# Recognising a loop-rich surface on a doublecortin domain

The site on the doublecortin domain of human doublecortin domain-containing protein 2 posed a mixed chemical problem. Built mostly from loops, it set exposed rings beside charged side chains and open backbone groups, so an antibody Fv had to cover nonpolar surface while compensating polar atoms for the water they lost.

Target sequence: KSVLVYRNGDPFYAGRRVVIHEKKVSSFEVFLKEVTGGVQAPFGAVRNIYTPRTGHRIRKLDQIQSGGNYVAGGQEAFKKLNYL

Starting Fv: VH: EVQLLESGGGLVQPGGSLRLSCAASGFTVSSYFMSWVRQAPGKGLEWVSSISWGGGDTYYADSVKGRFTISRDNSKNTLYLQMNSLRAEDTAVYYCAREPVGRSLRKEDQAVWGQGTTVTVSS VL: QAVLTQPASLSASPGASASLTCTLRSGLSFDGYLVYWYQQKPGSPPQYLLRYHTDSLKQQGSGVPSRFSGSKDASANAGILLISGLQSEDEADYYCMIHISSRGVFGGGTKLTVL

Predicted starting complex, target first:
């Protein structure tokens, strides 16, 4: 799977492509670690993944679609912006 | 036609205050990320402050934080920069800018700069 | 240490190409940032040239000739402004800019001289 990941609250960050290898990424927790390394956000560890338009929190790996767009956040609340 | 027009610059003594205005036409200021950028004589561009759309979060360079306040008046479509406790190093031309954000590639989502207003801080 | 580094000056002949670099300090990756380029002539405000992330996500400023283009060099951790077919009116200062956590960051600028 390949996804494009934005940083919560940053309308200027153009996004980073994160490739998800099925054998390497076996859980949502591992996915969060992969996104953390890929995005390298100033807030540090990614703790939440949101949908970009509505900020719906993604909780399971099977909710991640290849070619999808997602917003990575730390512990702060989702900030509604025009990410796309 | 999109335009930005700064005013309010002038000569002021150290420790003084000045309020800059940026009148916008051709677009709605509260719909865009707006910024103040300054340029000291013979120097490069320095970002000073920004305000996001909506009423929006504010951001400041460390060099001005606590002394400068960005704001806007939606009824006048005007951006402001209140500058207090001015120092000699604040001497610069101050530009108002509209910043395009996100992945929007529409031609109306382009950066726009004003002509600048000069602030001189000198005794 | 500066966040963005640009060479202070660059010279090139009319008709040649100039490649202006904008290098992001180590510890940050240029890959996710949208880089903005501005041209400034003496006595004038900066003018928007273009912004670039990828070939599929870029924008040429209104009225900016196609001989101005953007790219990135991942191995150098840098954004690139390429000006081909240099003309005398291209003599100017050129600034790159990115946003980190919604805060603006400018490079120091490159003075381009067309000899």
């Amino acid at each position: 799977k390949s996804v494009l990941v934005y940083r919560n609250g940053d309308p200027f960050y153009a996004g980073r492509r994160v490739v998800i290898h099925e054998k390497k990424v076996s859980s949502f927790e591992v996915f969060l670690k992969e996104v953390t390394g890929g995005v390298q956000a100033p807030f540090g560890a990614v703790r939440n993944i949101y949908t970009p338009r509505t900020g719906h929190r993604i909780r399971k790996l099977d909710q991640i679609q290849s070619g999808g767009n997602y917003v990575a956040g730390g512990q702060e609340a989702f900030k509604k912006l025009n990410y796309l | 036609e999109v335009q930005l027009l700064e005013s309010g610059g002038g000569l002021v003594q150290p420790g003084g205050s000045l309020r800059l205005s940026c009148a916008a036409s051709g677009f709605t200021v509260s719909s865009y990320f707006m910024s103040w950028v300054r340029q000291a004589p013979g120097k490069g561009l320095e970002w000073v402050s920004s305000i996001s759309w909506g009423g929006g979060d504010t951001y400041y360079a460390d060099s001005v934080k606590g002394r400068f306040t960005i704001s806007r008046d939606n009824s006048k479509n005007t951006l402001y920069l209140q500058m207090n406790s001015l120092r000699a190093e604040d001497t610069a031309v101050y530009y108002c800018a509209r910043e395009p954000v996100g992945r929007s590639l529409r031609k109306e989502d382009q950066a726009v700069w004003g002509q600048g207003t000069t602030v001189t801080v000198s005794s | 240490q500066a966040v963005l580094t640009q060479p202070a000056s660059l010279s090139a002949s009319p008709g040649a190409s100039a490649s202006l670099t904008c290098t992001l300090r180590s510890g940050l990756s240029f890959d996710g940032y949208l880089v903005y380029w501005y041209q400034q002539k003496p006595g004038s405000p900066p003018q928007y040239l273009l912004r670039y992330h990828t070939d599929s996500l870029k924008q040429q400023g209104s009225g900016v000739p196609s001989r101005f283009s953007g790219s990135k060099d991942a191995s150098a951790n840098a954004g690139i402004l390429l000006i081909s077919g240099l003309q005398s009116e291209d003599e100017a200062d050129y600034y790159c800019m990115i946003h980190i956590s919604s805060r603006g960051v400018f490079g120091g600028g490159t003075k381009l001289t067309v000899l």

All structures and outcomes were computed, with each design judged by a predicted interface score rather than by experiment. Heavy- and light-chain residues carry the prefixes H: and L:, target residues carry none, and numbering is sequential along each chain.

In the starting model, H:F33, H:E99, H:V101 and L:H99 surrounded F12. H:D57 formed a salt bridge with K79, as did L:D31 with R16.

## The heavy-chain loops and their light-chain neighbours

The first design combined H:S52E, H:G102P and L:L57K. Predicted affinity rose sharply, and this became the working design. In CDR-H2, glutamate formed a salt bridge with K79 where serine had lacked a steady partner. In CDR-H3, proline traded glycine's backbone hydrogen bond to P11 for packing against P11 and F12, while H:R103 moved its backbone-directed bonding from A14 to P11, Y13 and Y83. L:K57 stayed peripheral. Charge pairing and a stiffer loop were both plausible causes, but neither was isolated.

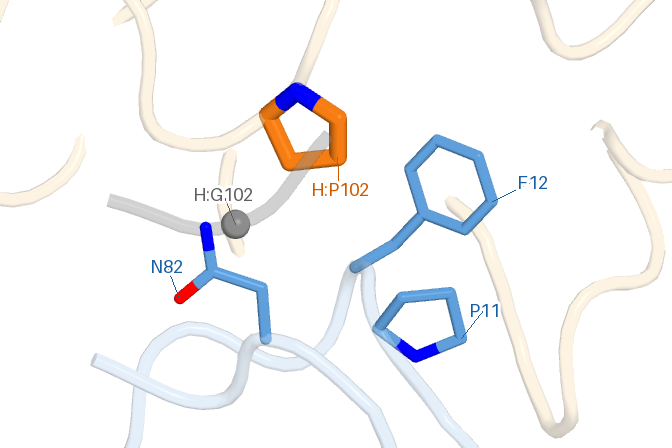
H:G102P beside P11 and F12, with the old side chain gray, the new one orange and target residues blue. Only one of the repeated predictions is pictured each time, with dashes for its possible hydrogen bonds; only those that persist from model to model count as bonds in the text.

With H:R103I, L:G27Y and L:Y33Q, the Fv scored far below the working design. Arginine had bonded to target backbone, L:Y33 had engaged R7 and Y13, and L:G27 had only grazed Q40. No reliable binding arrangement emerged to show which change mattered.

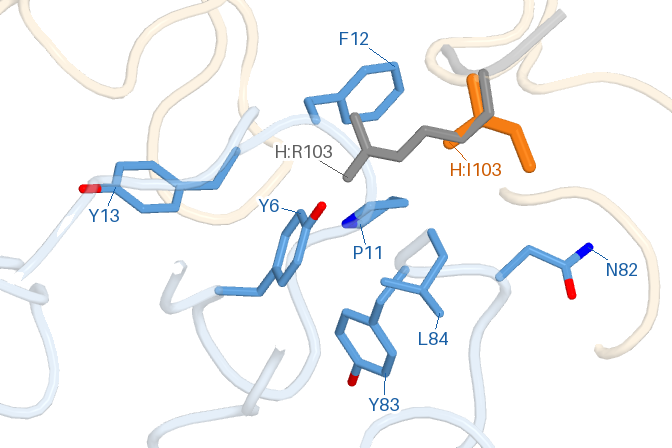
H:R103I with P11, Y13, Y83 and L84.

Together, H:P102G, L:H53Y and L:S102A were predicted to diminish binding greatly. They removed the proline ring, a CDR-L2 histidine bonded to the A14 backbone and a CDR-L3 hydroxyl bonded to the G9 backbone. The new complex was too uncertain to interpret.

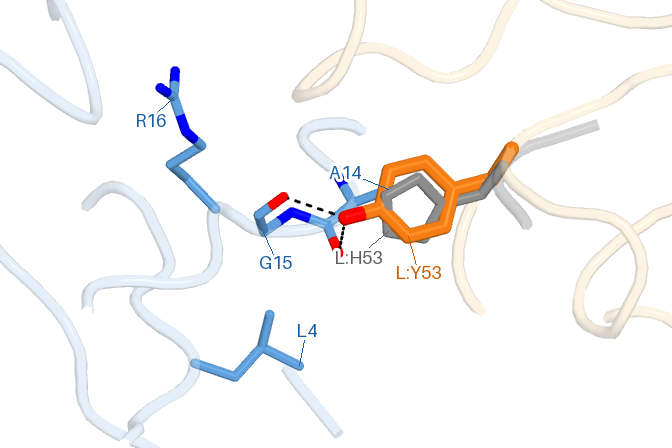
L:H53Y near A14, G15 and R16.

The combination of L:G32L, L:H53F and L:S102G was far inferior by the score, and the Fv could not be placed confidently. L:G32 had bonded backbone to backbone with A14 and G15, a close approach that leucine may have obstructed. The other substitutions also removed hydrogen-bonding groups.

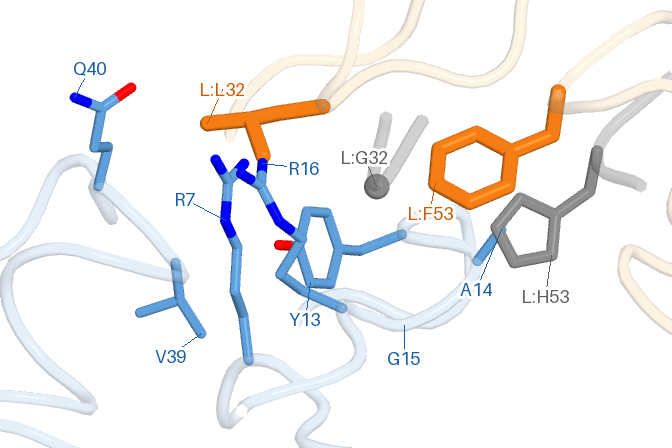
L:G32L and L:H53F around Y13, A14 and G15.

When L:Y33K was paired with L:K57W, predicted affinity fell steeply. The CDR-L1 tyrosine had hydrogen-bonded to R7 and rested against Y13, whereas lysine put a positive charge near R7. Tryptophan found no lasting contact at the rim. Repulsion was a likely contributor, though not separately tested.

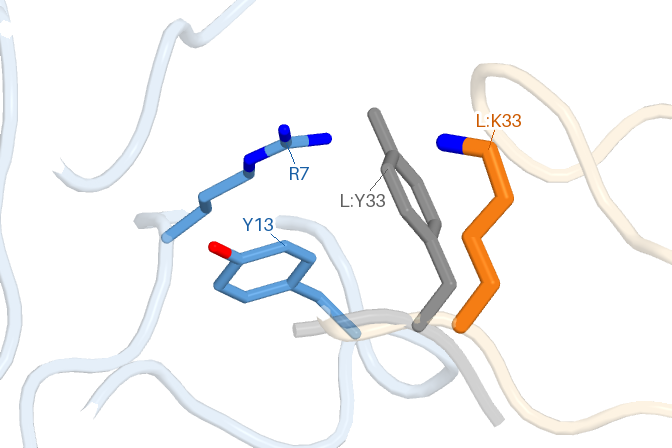
L:Y33K beside R7 and Y13.

## Exposed target backbone and the R7–Y13 patch

A design with H:R103K and L:S102V scored slightly above the working design and replaced it. Lysine kept the bonds to the Y13 and Y83 backbone, lost that to P11, and lay along N82, Y83 and L84. Valine exchanged serine's bond to G9 for packing against D10 and F12. Either substitution could have supplied the small gain.

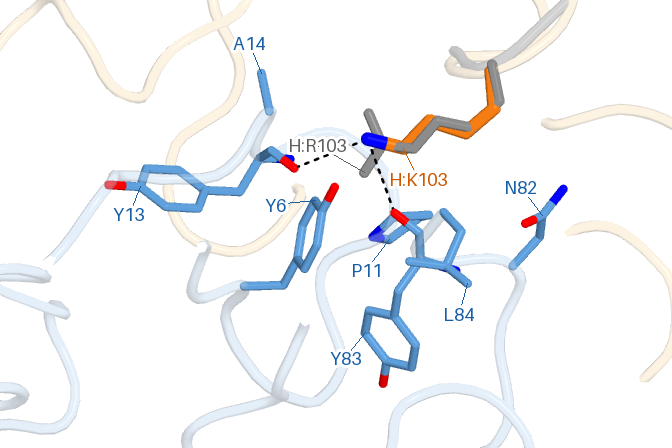
H:R103K among Y13, N82, Y83 and L84.

On its own, L:Y33I was predicted to diminish binding. Isoleucine held neither R7 nor Y13, and nearby light-chain hydrogen bonds to A14, G15 and Q40 disappeared. Since no charge had been introduced, the result suggested that tyrosine's ring and hydroxyl were useful in themselves.

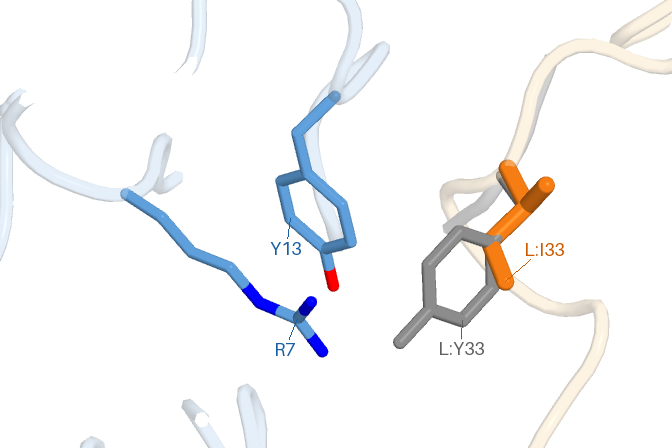
L:Y33I with R7 and Y13.

The single substitution L:H53F was inferior by the score. Phenylalanine still lay against A14 but could not hydrogen-bond to its backbone, and bonds elsewhere to G15, Q40 and K79 lapsed. A compact, polar ring appeared to suit this edge better.

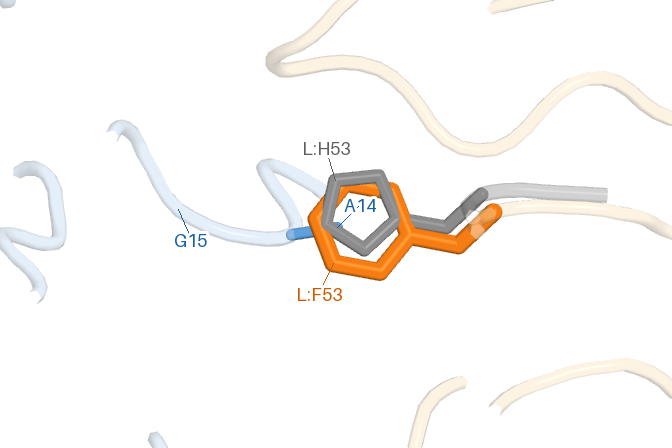
L:H53F beside A14 and G15.

L:V102T left predicted affinity about unchanged and was not adopted. Threonine, similar to valine in shape, retained the packing against F12 but not D10. A small branched side chain, with or without a hydroxyl, seemed sufficient.

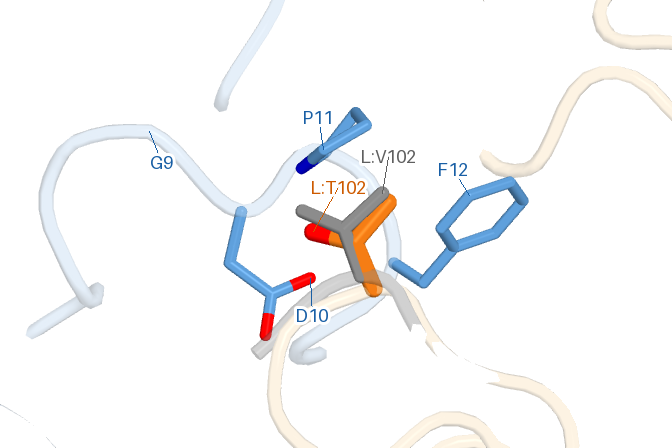
L:V102T near D10 and F12.

With H:K103V, predicted affinity fell. Valine still touched N82 and L84 but offered no side-chain donor to the backbone of Y13 or Y83. This isolated change suggested a need for a long, cationic side chain able to reach backbone carbonyls.

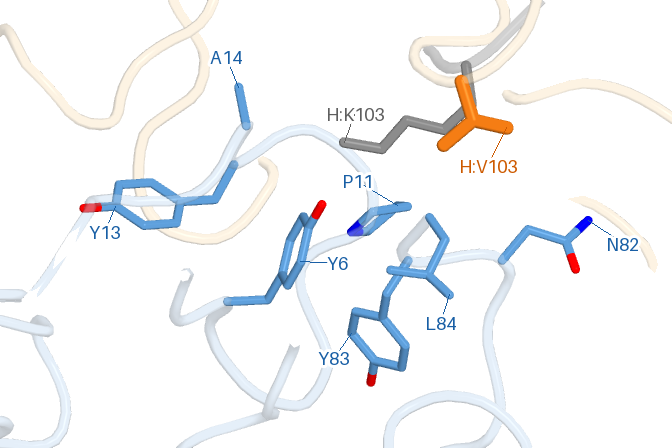
H:K103V with Y13, N82, Y83 and L84.

## CDR-L1 along A14 and R16

The L:L34V design was slightly superior by the score and became the working design. Both leucine and valine only brushed F12 and A14. Elsewhere, H:E99 gained packing against F12, H:K103 bonded to the P11 backbone and L:S101 bonded to D10, while the bonds from L:G32 to G15 and L:H53 to A14 vanished. The benefit was probably indirect, and the histidine's hydrogen bond was evidently dispensable here.

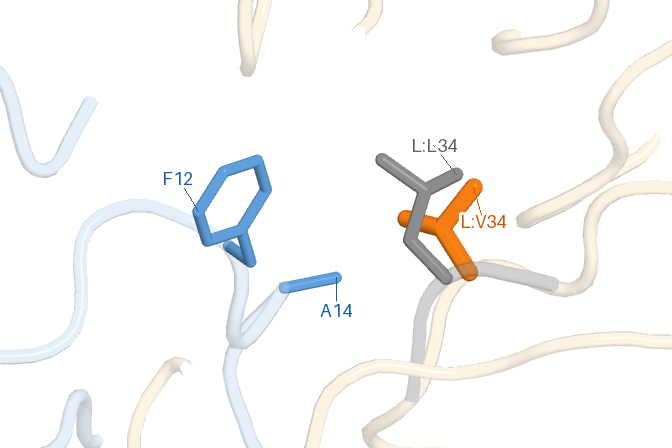
L:L34V near F12 and A14.

Introducing H:F33R, L:S29E and L:G32Y made predicted affinity fall sharply, leaving no dependable model of the complex. H:F33 had lain against F12, while the backbones of L:S29 and L:G32 had bonded to Q40 and A14, respectively. Charge beside F12 or crowding near A14 could have been responsible.

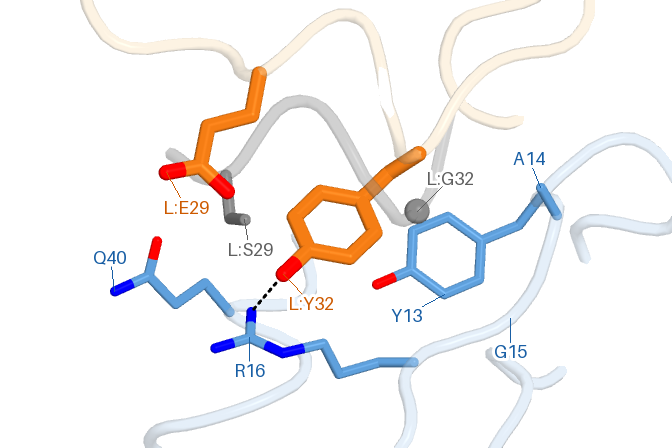
L:G32Y and L:S29E near A14, G15 and Q40.

L:D31Y scored about level with the working design and was not kept. Tyrosine preserved the packing against R16 without the salt bridge. That ion pair may have contributed little, or contact with the ring may have made up for it.

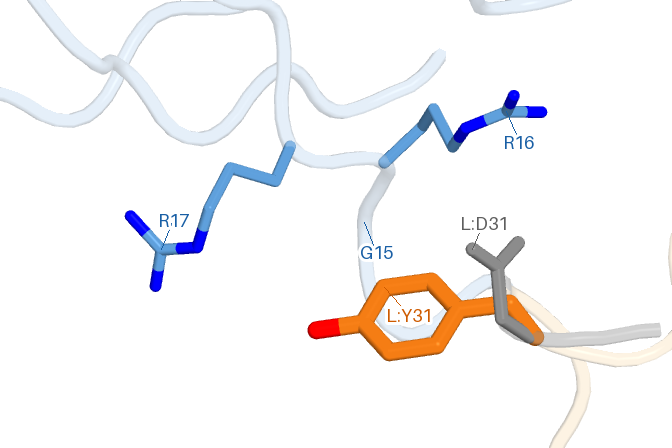
L:D31Y beside R16.

## CDR-H3 and the light chain around P11 and F12

The pair H:P102T and L:V102G scored far below the working design. Threonine touched F12 but lost proline's packing against P11, and glycine scarcely reached D10 and F12, which valine had covered. H:K103 also lost its bonds to P11 and Y83. Thinner packing from both chains plausibly explained the drop.

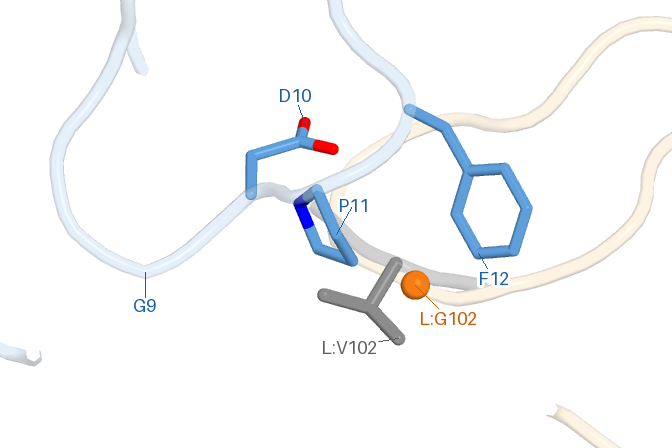
L:V102G beside D10 and F12.

A design carrying H:P102G, H:K103R and L:T54S was inferior by the score. Glycine recovered its backbone bond to P11 at the expense of proline's packing. Arginine bonded to Y6 and the Y83 and L84 backbone, abandoning P11 and Y13, while neither L:T54 nor L:S54 engaged the target steadily. The contacts implicated CDR-H3 without separating its substitutions.

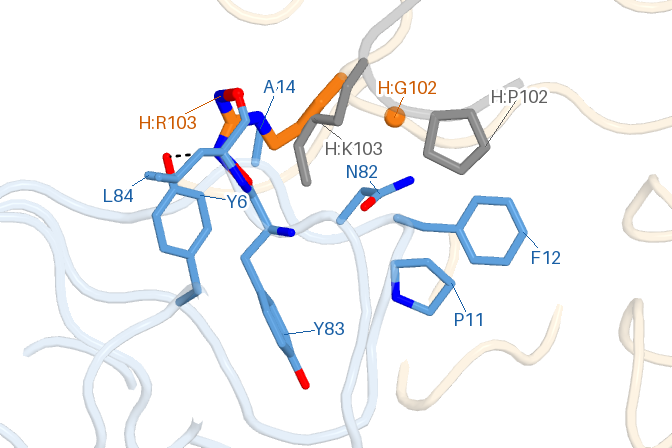
H:K103R and H:P102G among Y6, P11, F12, Y83 and L84.

H:P102T with L:G32N was predicted to diminish binding. Threonine bonded to the F12 backbone and touched F12 and A14, and asparagine exchanged glycine's A14 bond for bonds to Y13 and Q40. However, H:K103 lost its hold on the P11, Y13 and Y83 backbone, which the new contacts apparently did not repay.

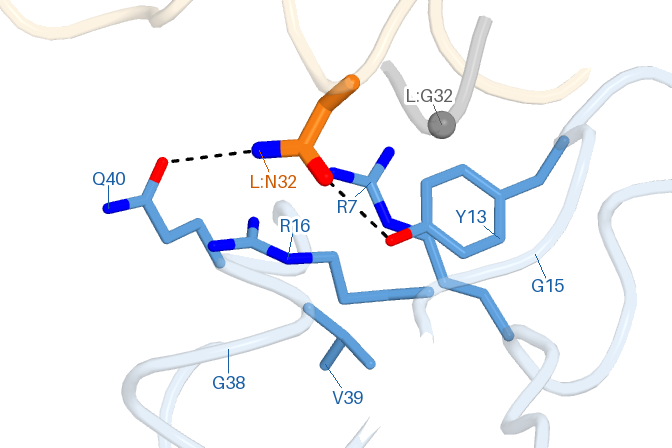
L:G32N with Y13 and Q40.

Predicted affinity fell greatly with H:P102G, H:K103R and L:H53N. Glycine only skimmed P11, and asparagine lost most of histidine's contact with A14. Arginine retained bonds to Y13 and Y83, but L:D31 released R16. Looser packing in both chains was a possible cause.

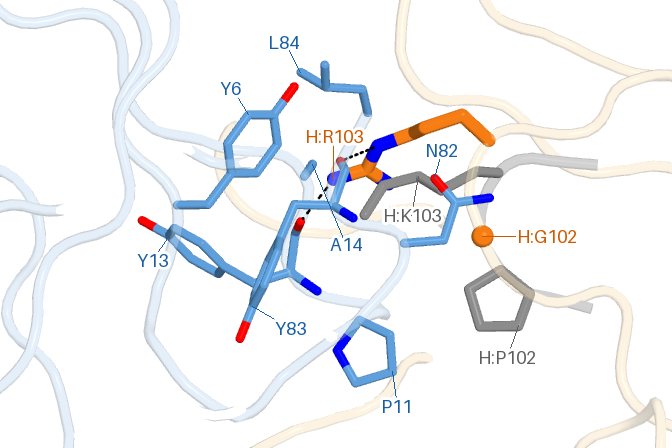
H:K103R and H:P102G near P11, Y13, Y83 and L84.

## The interface as a whole

The best design carried H:S52E, H:G102P, H:R103K, L:L34V, L:L57K and L:S102V. It scored far above the starting Fv, and its interface was predicted with moderate confidence.

Final Fv: VH: EVQLLESGGGLVQPGGSLRLSCAASGFTVSSYFMSWVRQAPGKGLEWVSSIEWGGGDTYYADSVKGRFTISRDNSKNTLYLQMNSLRAEDTAVYYCAREPVPKSLRKEDQAVWGQGTTVTVSS VL: QAVLTQPASLSASPGASASLTCTLRSGLSFDGYVVYWYQQKPGSPPQYLLRYHTDSKKQQGSGVPSRFSGSKDASANAGILLISGLQSEDEADYYCMIHISVRGVFGGGTKLTVL

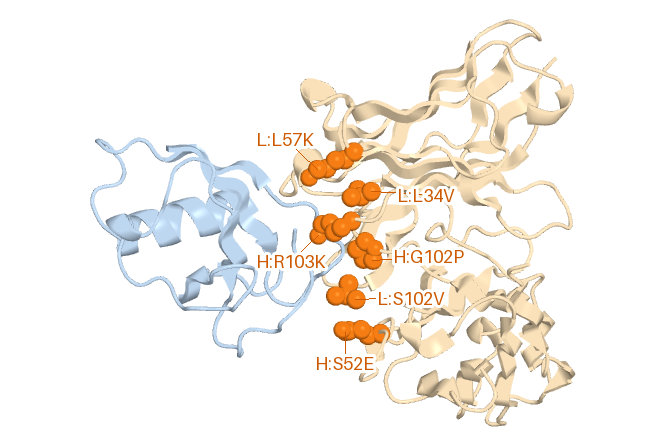
The whole final complex, with the target pale blue, the binder pale orange and side chains that differ from the start as orange spheres.

The predictions favored close packing around P11 and F12, supplied by H:F33, H:W53, H:E99, H:P102 and L:H99, with valine or threonine at L:102. At H:103 they favored a long, cationic donor, lysine or arginine, directed at target backbone. Tyrosine was preferred at L:33 against R7 and Y13, histidine at L:53 against A14 and, narrowly, valine at L:34. The acidic H:E52 and H:D57 complemented K79, although their individual worth was untested, and L:31 accepted either aspartate or tyrosine beside R16.

The predictions disfavored branched aliphatic residues at H:103, phenylalanine at L:53 and loss of the tyrosine at L:33. Every design that replaced H:P102 or enlarged L:G32 also scored lower, always alongside other substitutions, so keeping that proline and glycine was the more tentative preference.